# Substitutions in an antibody against a helix-hairpin-helix protein

The target is the helix-hairpin-helix DNA-binding motif class 1 domain-containing protein from Chloroflexota.

Target sequence, possibly one domain of the protein: MIDLNRASVQLLDTLPGIGPALAEAIVAYRKNVRPFQSIAEVQEVPKIGPVTYENIRELVTVTGVR

Starting antibody Fv, numbered sequentially along its heavy (H:) and light (L:) chains: VH: QVQLVQSGAEVKKPGSSVKVSCKASGGSISKLMISWVRQAPGQGLEWMGWIMPRLGRTNYAQKFQGRVIITADESSNTAYMELNSLKSEDTAVYYCAKFMLLEDEDTGIVSYTGLDIWGQGTMVTVSS VL: DIVLTQTPLSLPVSLGDQASISCRSSQSLLYSDGNTFLHWYLQKPGQSPKLLIYKVSNRFSGVPDRFSGSGSGTDFTLKISRVEAEDLGVYFCSQNSHRLRMTFGAGTKLELK

Folding the sequences together gives this model.
């Protein structure tokens, strides 16, 4: 499971439908808005819609920061 | 500590296929990310692809796309690399290696970095 | 694909010399999260490659402090402050940036004069 709050841009870029720009946007969201509190919150990132969410939801987690 | 032990040397004819095994010990293959790298005699290192067994995901170098199949079998704790339609240019030592998973102490960011544990290599010779 | 260009391809030395190996990337390896996935390996004759330096400048466990890595963006350097006999072999730089896809430099053979 790839942790949305901890994964590097490089690791996020391995997710289906997530290219370099979206991986950067996920990191920007967790830094500038807030840490993700649910995997569904990834859809708040611009250009991440329901199709991309369905493709990644079983591959990601939002476990706590250590 | 994880160890990776590969299958023995093989001699193959052009047009055939080879399947090299990479057995993990000291840890579960499903917790690893495995890369396959080859080296022709006297040449440099060439990346072939990787597998994330737990996620069921692979990625192949463009040069090998359509000819290489990388798989993993959790029950035998073994990864495999199969190369099809062999040519004499495929004569090489084939390595499996695992990525080092790193948590950055300053940022807490998790990434896969270099290949920290390598198998011993498997010589595959393709000749008529 | 990201091309890594190593220079020199052959580096003759005497024991005790300082050695310096360059790796140049065809594009910047710097990510916005501060990561640069540029690594160095040593392959001794008849052996598998071994990790020396990860993420530009971090020595892998058990690697002597005479090995150091530096650089940023597109230009990276591996230095050996005083070459020992066990350091002879072929050095490769490598990157695993986008989608963990890897490329390697062509290698630098460190050998006795």
């Amino acid at each position: 499971m790839i942790d949305l709050n901890r994964a590097s841009v490089q690791l996020l870029d391995t997710l289906p439908g997530i290219g370099p720009a979206l991986a950067e946007a996920i990191v920007a969201y967790r830094k500038n808005v807030r840490p993700f509190q649910s995997i569904a919150e990834v859809q708040e990132v611009p250009k991440i819609g329901p199709v991309t969410y369905e493709n990644i939801r079983e591959l990601v987690t939002v476990t706590g920061v250590r | 500590q994880v160890q990776l032990v590969q299958s023995g040397a093989e001699v193959k004819k052009p047009g055939s296929s080879v399947k090299v095994s990479c057995k993990a010990s000291g840890g579960s293959i499903s917790k690893l990310m495995i890369s396959w790298v080859r080296q022709a005699p006297g040449q440099g290192l060439e990346w072939m692809g990787w597998i994330m067994p737990r996620l069921g995901r692979t990625n192949y170098a463009q040069k090998f796309q359509g000819r290489v199949i990388i798989t993993a079998d959790e029950s035998s704790n073994t990864a495999y690399m199969e190369l099809n339609s062999l040519k004499s240019e495929d004569t090489a030592v084939y390595y499996c290696a695992k990525f080092m998973l790193l948590e950055d102490e300053d940022t807490g960011i998790v990434s896969y970095t270099g290949l920290d544990i390598w198998g011993q290599g498997t010589m595959v010779t393709v000749s008529s | 694909d990201i091309v890594l260009t190593q220079t020199p391809l052959s580096l003759p030395v005497s024991l005790g010399d300082q050695a310096s190996i360059s790796c140049r990337s065809s594009q910047s390896l710097l990510y916005s999260d501060g990561n640069t996935f540029l690594h160095w390996y040593l392959q001794k004759p008849g052996q598998s490659p071994k990790l020396l330096i990860y993420k530009v400048s971090n020595r892998f466990s058990g690697v002597p402090d005479r090995f150091s890595g530096s650089g940023s963006g597109t230009d990276f350097t591996l230095k050996i402050s005083r070459v020992e006999a066990e350091d002879l072999g072929v050095y490769f730089c490598s990157q695993n940036s986008h989608r963990l896809r890897m490329t390697f430099g062509a290698g630098t053979k460190l050998e006795l004069k």

All structures and binding effects here are computed predictions, not laboratory measurements.

1. Does histidine in place of L:Tyr31 sacrifice binding strength? No, predicted strength improves, and this variant becomes the current lead. In CDR-L1, tyrosine rests against target Val9 and Gln10, while the smaller histidine keeps only Val9. These contacts do not explain the gain.

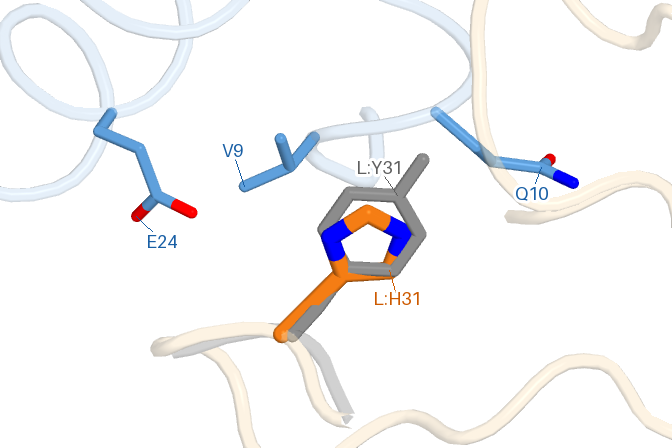
L:Tyr31 (gray) and the replacing histidine (orange), with target Val9, Gln10 and Glu24 (blue). Here and below, any dashes link polar atoms that lie close in one sampled model; the text goes by what most predictions agree on, which may be fewer bonds.

2. With glutamate in place of L:His98, does the binder become less sticky? No, it is modelled as about equally sticky, and the current lead stays. Both residues only graze target Asp13 from CDR-L3, which may be why the added charge matters little.

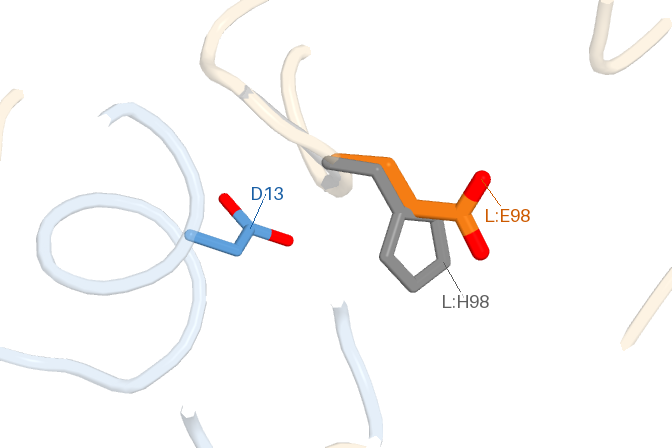
Glutamate in place of L:His98, with target Asp13.

3. Does a variant with leucine in place of L:Asn96 bind better or worse than the current lead? Far worse, by prediction. The backbone of this CDR-L3 residue loses its hydrogen bond to target Gln10. Elsewhere, H:Arg57 leaves target Leu59 and L:His98 meets target Pro20, suggesting that asparagine helps set how the loop sits.

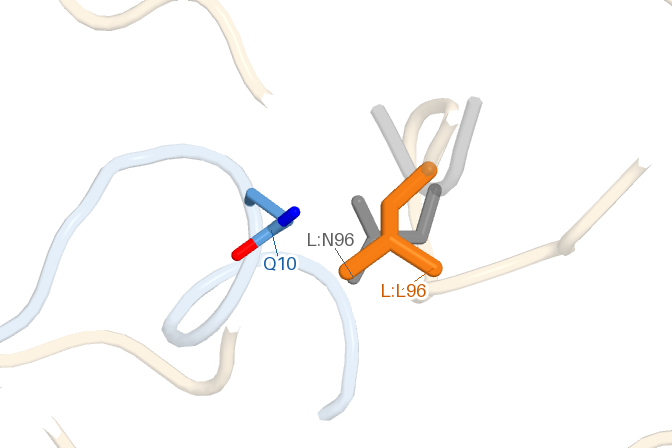
Leucine in place of L:Asn96, with target Gln10.

4. What does aspartate in place of H:Ser111 do to the interaction? It loosens the predicted interaction. Either residue only brushes target Ser8 and Gln10, but the CDR-H3 neighbor H:Val110 loses one hydrogen bond from its backbone to Ser8. The charged side chain may unsettle this stretch.

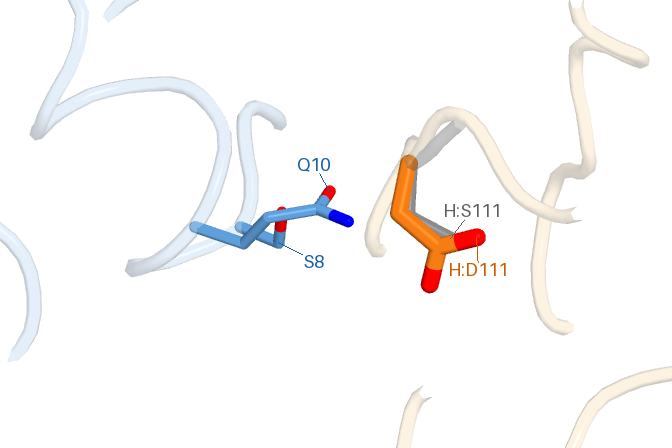
Aspartate in place of H:Ser111, with target Ser8 and Gln10.

5. Is serine in place of L:Asn35 tolerated without loss of affinity? Yes, computed affinity is about unchanged, though the substitution is not kept. A faint contact between CDR-L1 and target Ser8 disappears, as does the packing of L:Asp33 against target Val9. Neither seems essential.

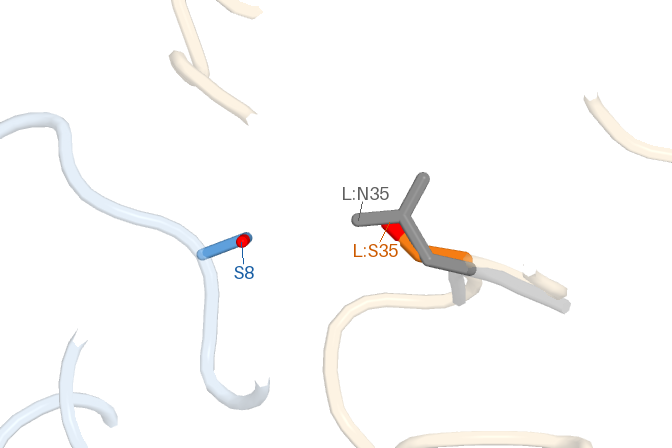
Serine in place of L:Asn35, with target Ser8.

6. Do tyrosine in place of L:His31, serine in place of L:Asn35, leucine in place of L:Asn96 and lysine in place of L:Leu100 together sacrifice binding strength? Yes, predicted strength falls sharply. Tyrosine regains target Gln10, serine leaves target Ser8, and L:Leu96 this time keeps the backbone bond to Gln10. Lysine gives up leucine's packing against target Gln10 and Thr14, and H:Arg57 leaves target Leu59. L:Leu96 is harmful alone, but its share here is uncertain.

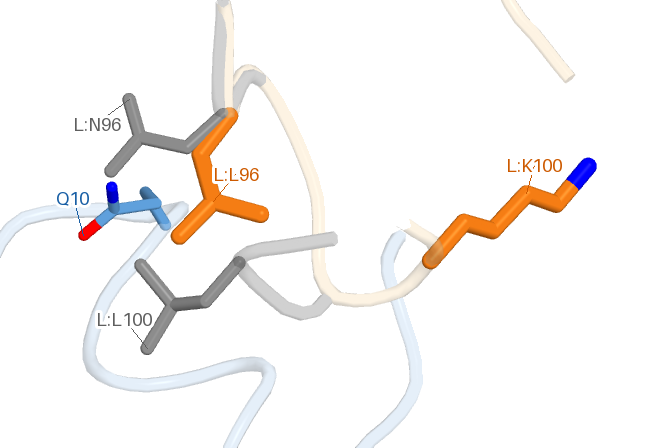
Lysine in place of L:Leu100 and leucine in place of L:Asn96, with target Gln10 and the old binder overlaid on the new pose.

7. With isoleucine in place of H:Leu55, asparagine in place of H:Ile109, lysine in place of L:Asn35 and aspartate in place of L:Asn96, does the binder become less sticky? Yes, far less in the prediction. H:Asn109 and L:Asp96 add hydrogen bonds to target Arg30 and Gln10, respectively. However, H:Ile55 loses target Ile2, L:Lys35 has no stable partner, and L:Asp33 loses its hold on target Val9. The new bonds apparently cannot compensate, and no single substitution can be blamed.

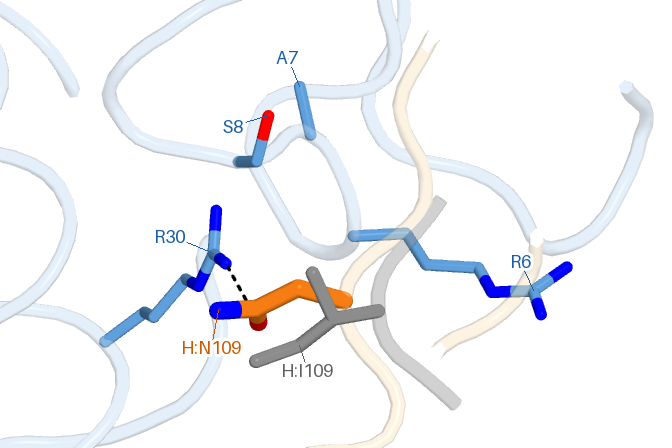
Asparagine in place of H:Ile109, with target Arg6, Ala7, Ser8 and Arg30.

8. Does a variant with lysine in place of H:Arg57 bind better or worse than the current lead? Worse; predicted binding drops steeply. This CDR-H2 arginine hydrogen-bonds to the backbone of target Thr14 and lies against target Pro16 and Leu59, whereas lysine scarcely reaches Thr14. Both are positive, so arginine's reach and flat guanidinium group probably matter more than charge.

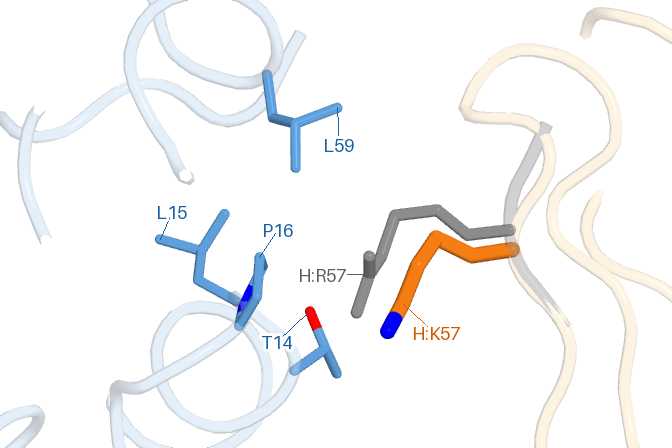
Lysine in place of H:Arg57, with target Thr14, Leu15, Pro16 and Leu59.

9. What does threonine in place of L:Leu100 do to the interaction? It loosens the modelled interaction. Leucine presses against target Gln10 and Thr14 from CDR-L3, while the smaller, polar threonine only skims them. H:Met52 also loses target Thr14, and H:Arg57 target Leu59. Hydrophobic bulk here seems to help seat both chains.

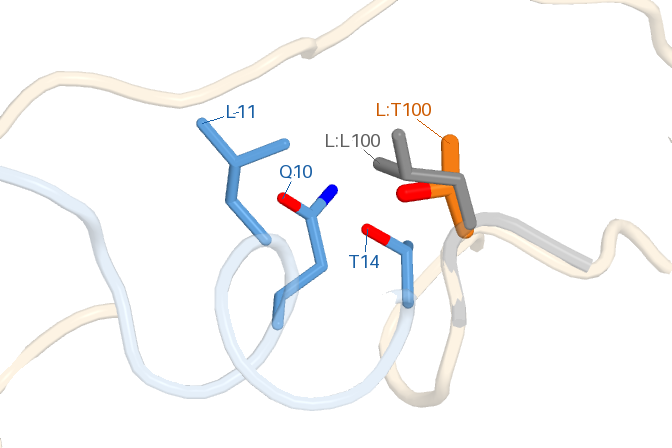
Threonine in place of L:Leu100, with target Gln10, Leu11 and Thr14.

10. Is proline in place of H:Arg57 tolerated without loss of affinity? No, much of the predicted affinity is lost. Proline keeps none of arginine's contacts with target Thr14, Pro16 and Leu59, and H:Leu55 parts from target Ile2. As with lysine, losing arginine's hydrogen bond and packing is the likely cause.

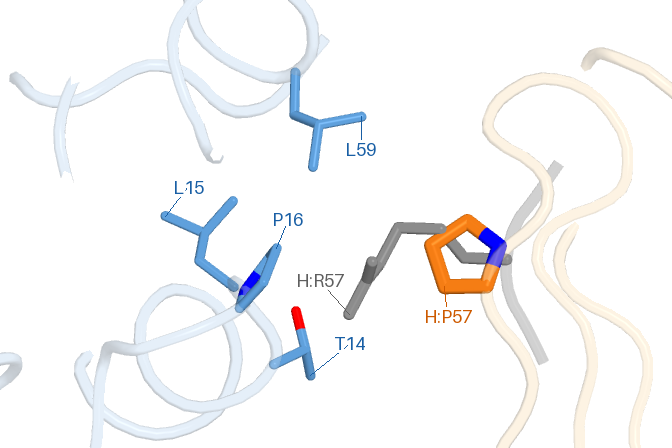
Proline in place of H:Arg57, with target Thr14, Leu15, Pro16 and Leu59.

11. Does arginine in place of H:Leu55 sacrifice binding strength? No, predicted strength is roughly preserved, and the current lead stays. This CDR-H2 position keeps target Leu59 but trades target Ile2 for a salt bridge to target Glu58 and a hydrogen bond to its backbone. The polar gains plausibly offset the lost packing.

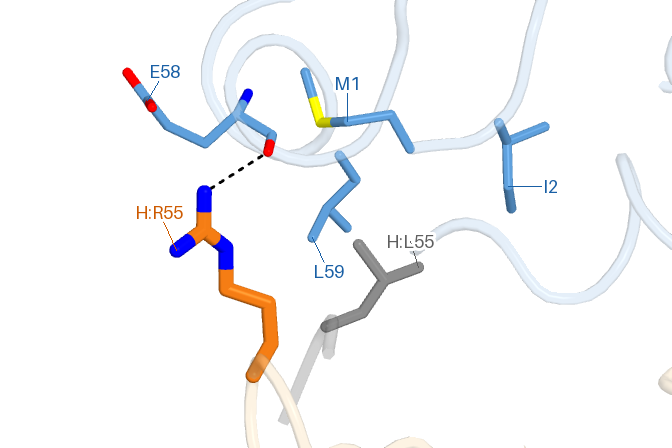
Arginine in place of H:Leu55, with target Met1, Ile2, Glu58 and Leu59.

12. With leucine in place of H:Met100, glutamate in place of L:His98, lysine in place of L:Arg99 and phenylalanine in place of L:Leu100, does the binder become less sticky? No, it is predicted to be stickier, and all four enter the current lead. The three new CDR-L3 residues each hydrogen-bond to target Gln10 through their backbones. Lysine forms a salt bridge with target Asp13, replacing arginine's backbone bond to it and packing against target Asp13 and Thr14. Phenylalanine adds target Leu11 to leucine's partners, while neither residue at heavy position 100 makes lasting contact. Elsewhere, H:Leu55 gains target Thr14, L:His31 gains Gln10 and H:Ser111 bonds to target Ser8, but H:Leu55 loses target Ile2, H:Arg57 target Leu59, and H:Val110 one bond to Ser8. A closer CDR-L3 fit may explain the gain, though no substitution can be singled out.

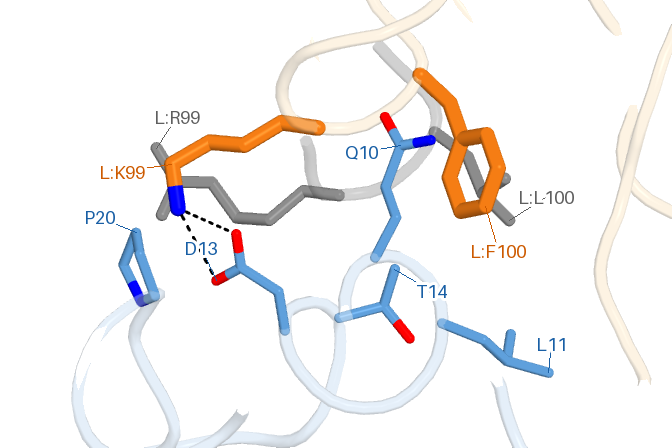
Lysine in place of L:Arg99 and phenylalanine in place of L:Leu100, with target Gln10, Leu11, Asp13, Thr14 and Pro20.

13. Does a variant with glutamine in place of L:Asn35 bind better or worse than the current lead? Better; predicted binding improves, and glutamine is carried forward. Asparagine grazes target Ser8 and glutamine has no consistent target partner, so the contacts leave this unexplained.

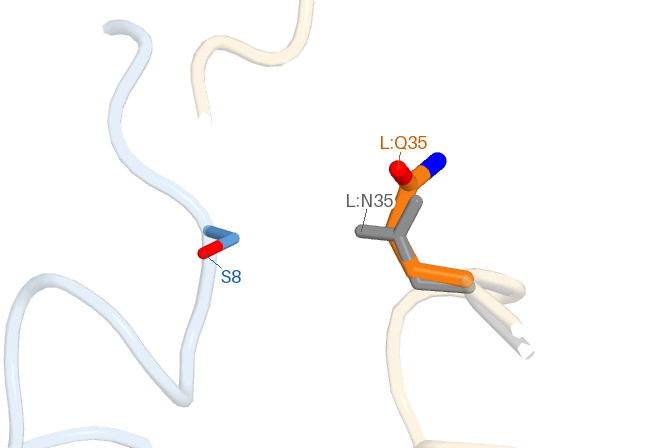
Glutamine in place of L:Asn35, with target Ser8.

14. What does valine in place of H:Tyr112 do to the interaction? It greatly loosens the predicted interaction. The CDR-H3 tyrosine lies against target Leu11, which valine may be too short to reach. The variant yields no reliable bound structure, so its contacts are unknown.

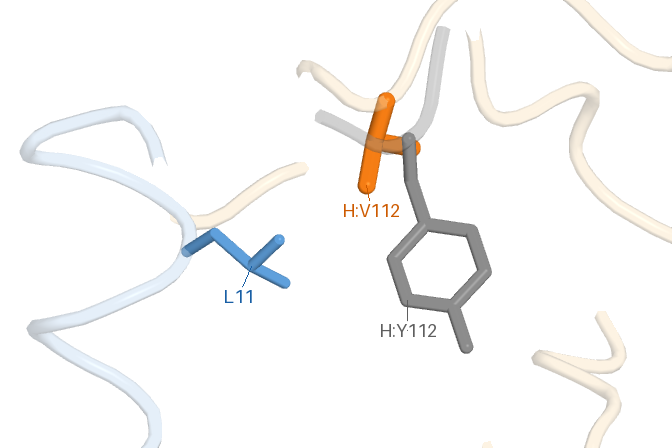
Valine in place of H:Tyr112, with target Leu11.

15. Are isoleucine in place of H:Met52, histidine in place of H:Arg57, glycine in place of L:Ser97 and lysine in place of L:Phe100 tolerated without loss of affinity? No, expected affinity falls sharply, and the binder cannot be placed with confidence. Beforehand, serine only brushes target Gln10, while the other three all engage target Thr14. Disrupting that cluster is a plausible cause, but the effects cannot be separated.

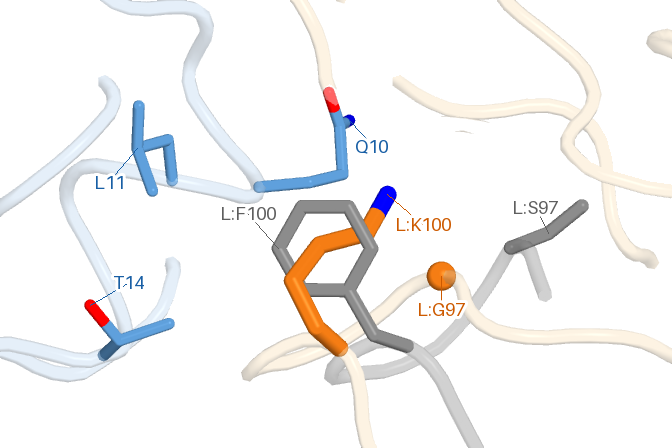
Lysine in place of L:Phe100 and glycine in place of L:Ser97, with target Gln10, Leu11 and Thr14.

16. Does serine in place of H:Arg54 sacrifice binding strength? No, computed strength is about the same, and the current lead stays. This CDR-H2 arginine only skims target Met1, Glu58 and Leu59, and serine skims just Leu59, so there seems little to lose.

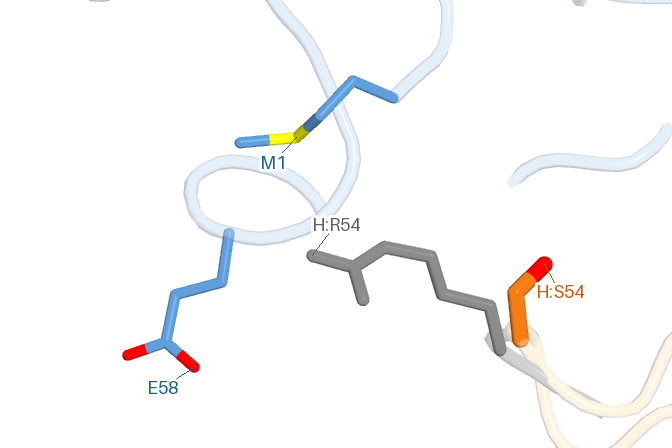
Serine in place of H:Arg54, with target Met1 and Glu58.

17. With histidine in place of H:Met52, leucine in place of H:Val110, valine in place of H:Ser111 and leucine in place of L:Ser32, does the binder become less sticky? Yes, far less by prediction, and no dependable pose emerges. In the current lead, H:Met52 meets target Thr14, H:Val110 pairs backbones with target Arg6 and Ser8, H:Ser111 bonds to Ser8, and L:Ser32 grazes target Val9 and Glu24. Valine lacks serine's hydroxyl, but any of the four could contribute.

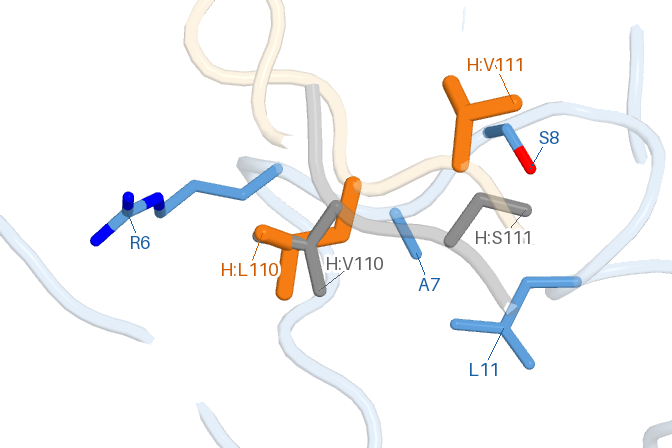
Leucine in place of H:Val110 and valine in place of H:Ser111, with target Arg6, Ala7, Ser8 and Leu11.

The best design is variant 13, predicted to bind far better than the starting antibody. It carries H:Leu100, L:His31, L:Gln35, L:Glu98, L:Lys99 and L:Phe100.

Final sequence: VH: QVQLVQSGAEVKKPGSSVKVSCKASGGSISKLMISWVRQAPGQGLEWMGWIMPRLGRTNYAQKFQGRVIITADESSNTAYMELNSLKSEDTAVYYCAKFLLLEDEDTGIVSYTGLDIWGQGTMVTVSS VL: DIVLTQTPLSLPVSLGDQASISCRSSQSLLHSDGQTFLHWYLQKPGQSPKLLIYKVSNRFSGVPDRFSGSGSGTDFTLKISRVEAEDLGVYFCSQNSEKFRMTFGAGTKLELK

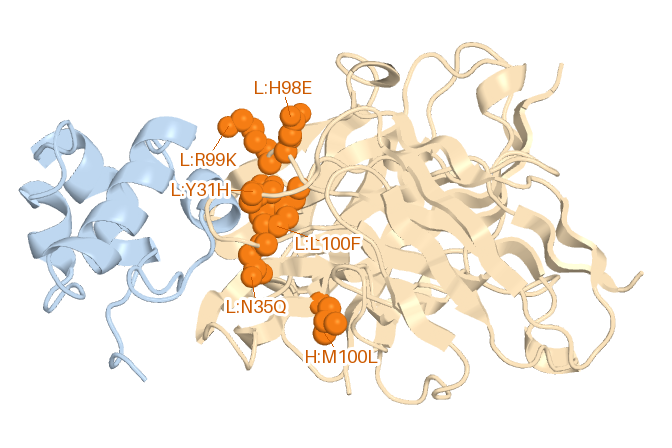
The final complex, with the target pale blue, the binder pale orange and side chains that differ from the start as orange spheres.

The predictions favor a binder that grips the target helix from Val9 to Thr14 and the loop before it. On the heavy chain, they favor arginine at position 57 to reach the target Thr14 backbone, the aromatic H:Tyr112 against target Leu11, and a small, neutral H:Ser111 beside the backbone pairing of H:Val110. H:Met52 packing against Thr14 and a salt bridge from H:Glu103 to target Arg6 also persist, though neither is tested alone.

On the light chain, they favor asparagine at 96, a large hydrophobic residue at 100, and CDR-L3 backbone bonds converging on target Gln10, with a positive residue at 99 facing target Asp13. L:His31 and L:Gln35 help for unclear reasons.

Heavy positions 54 and 55 and light position 98 appear to allow some variation. The predictions argue against replacing H:Arg57 even with lysine, shrinking H:Tyr112, putting aspartate at heavy 111 or leucine at light 96, and making light position 100 small or polar.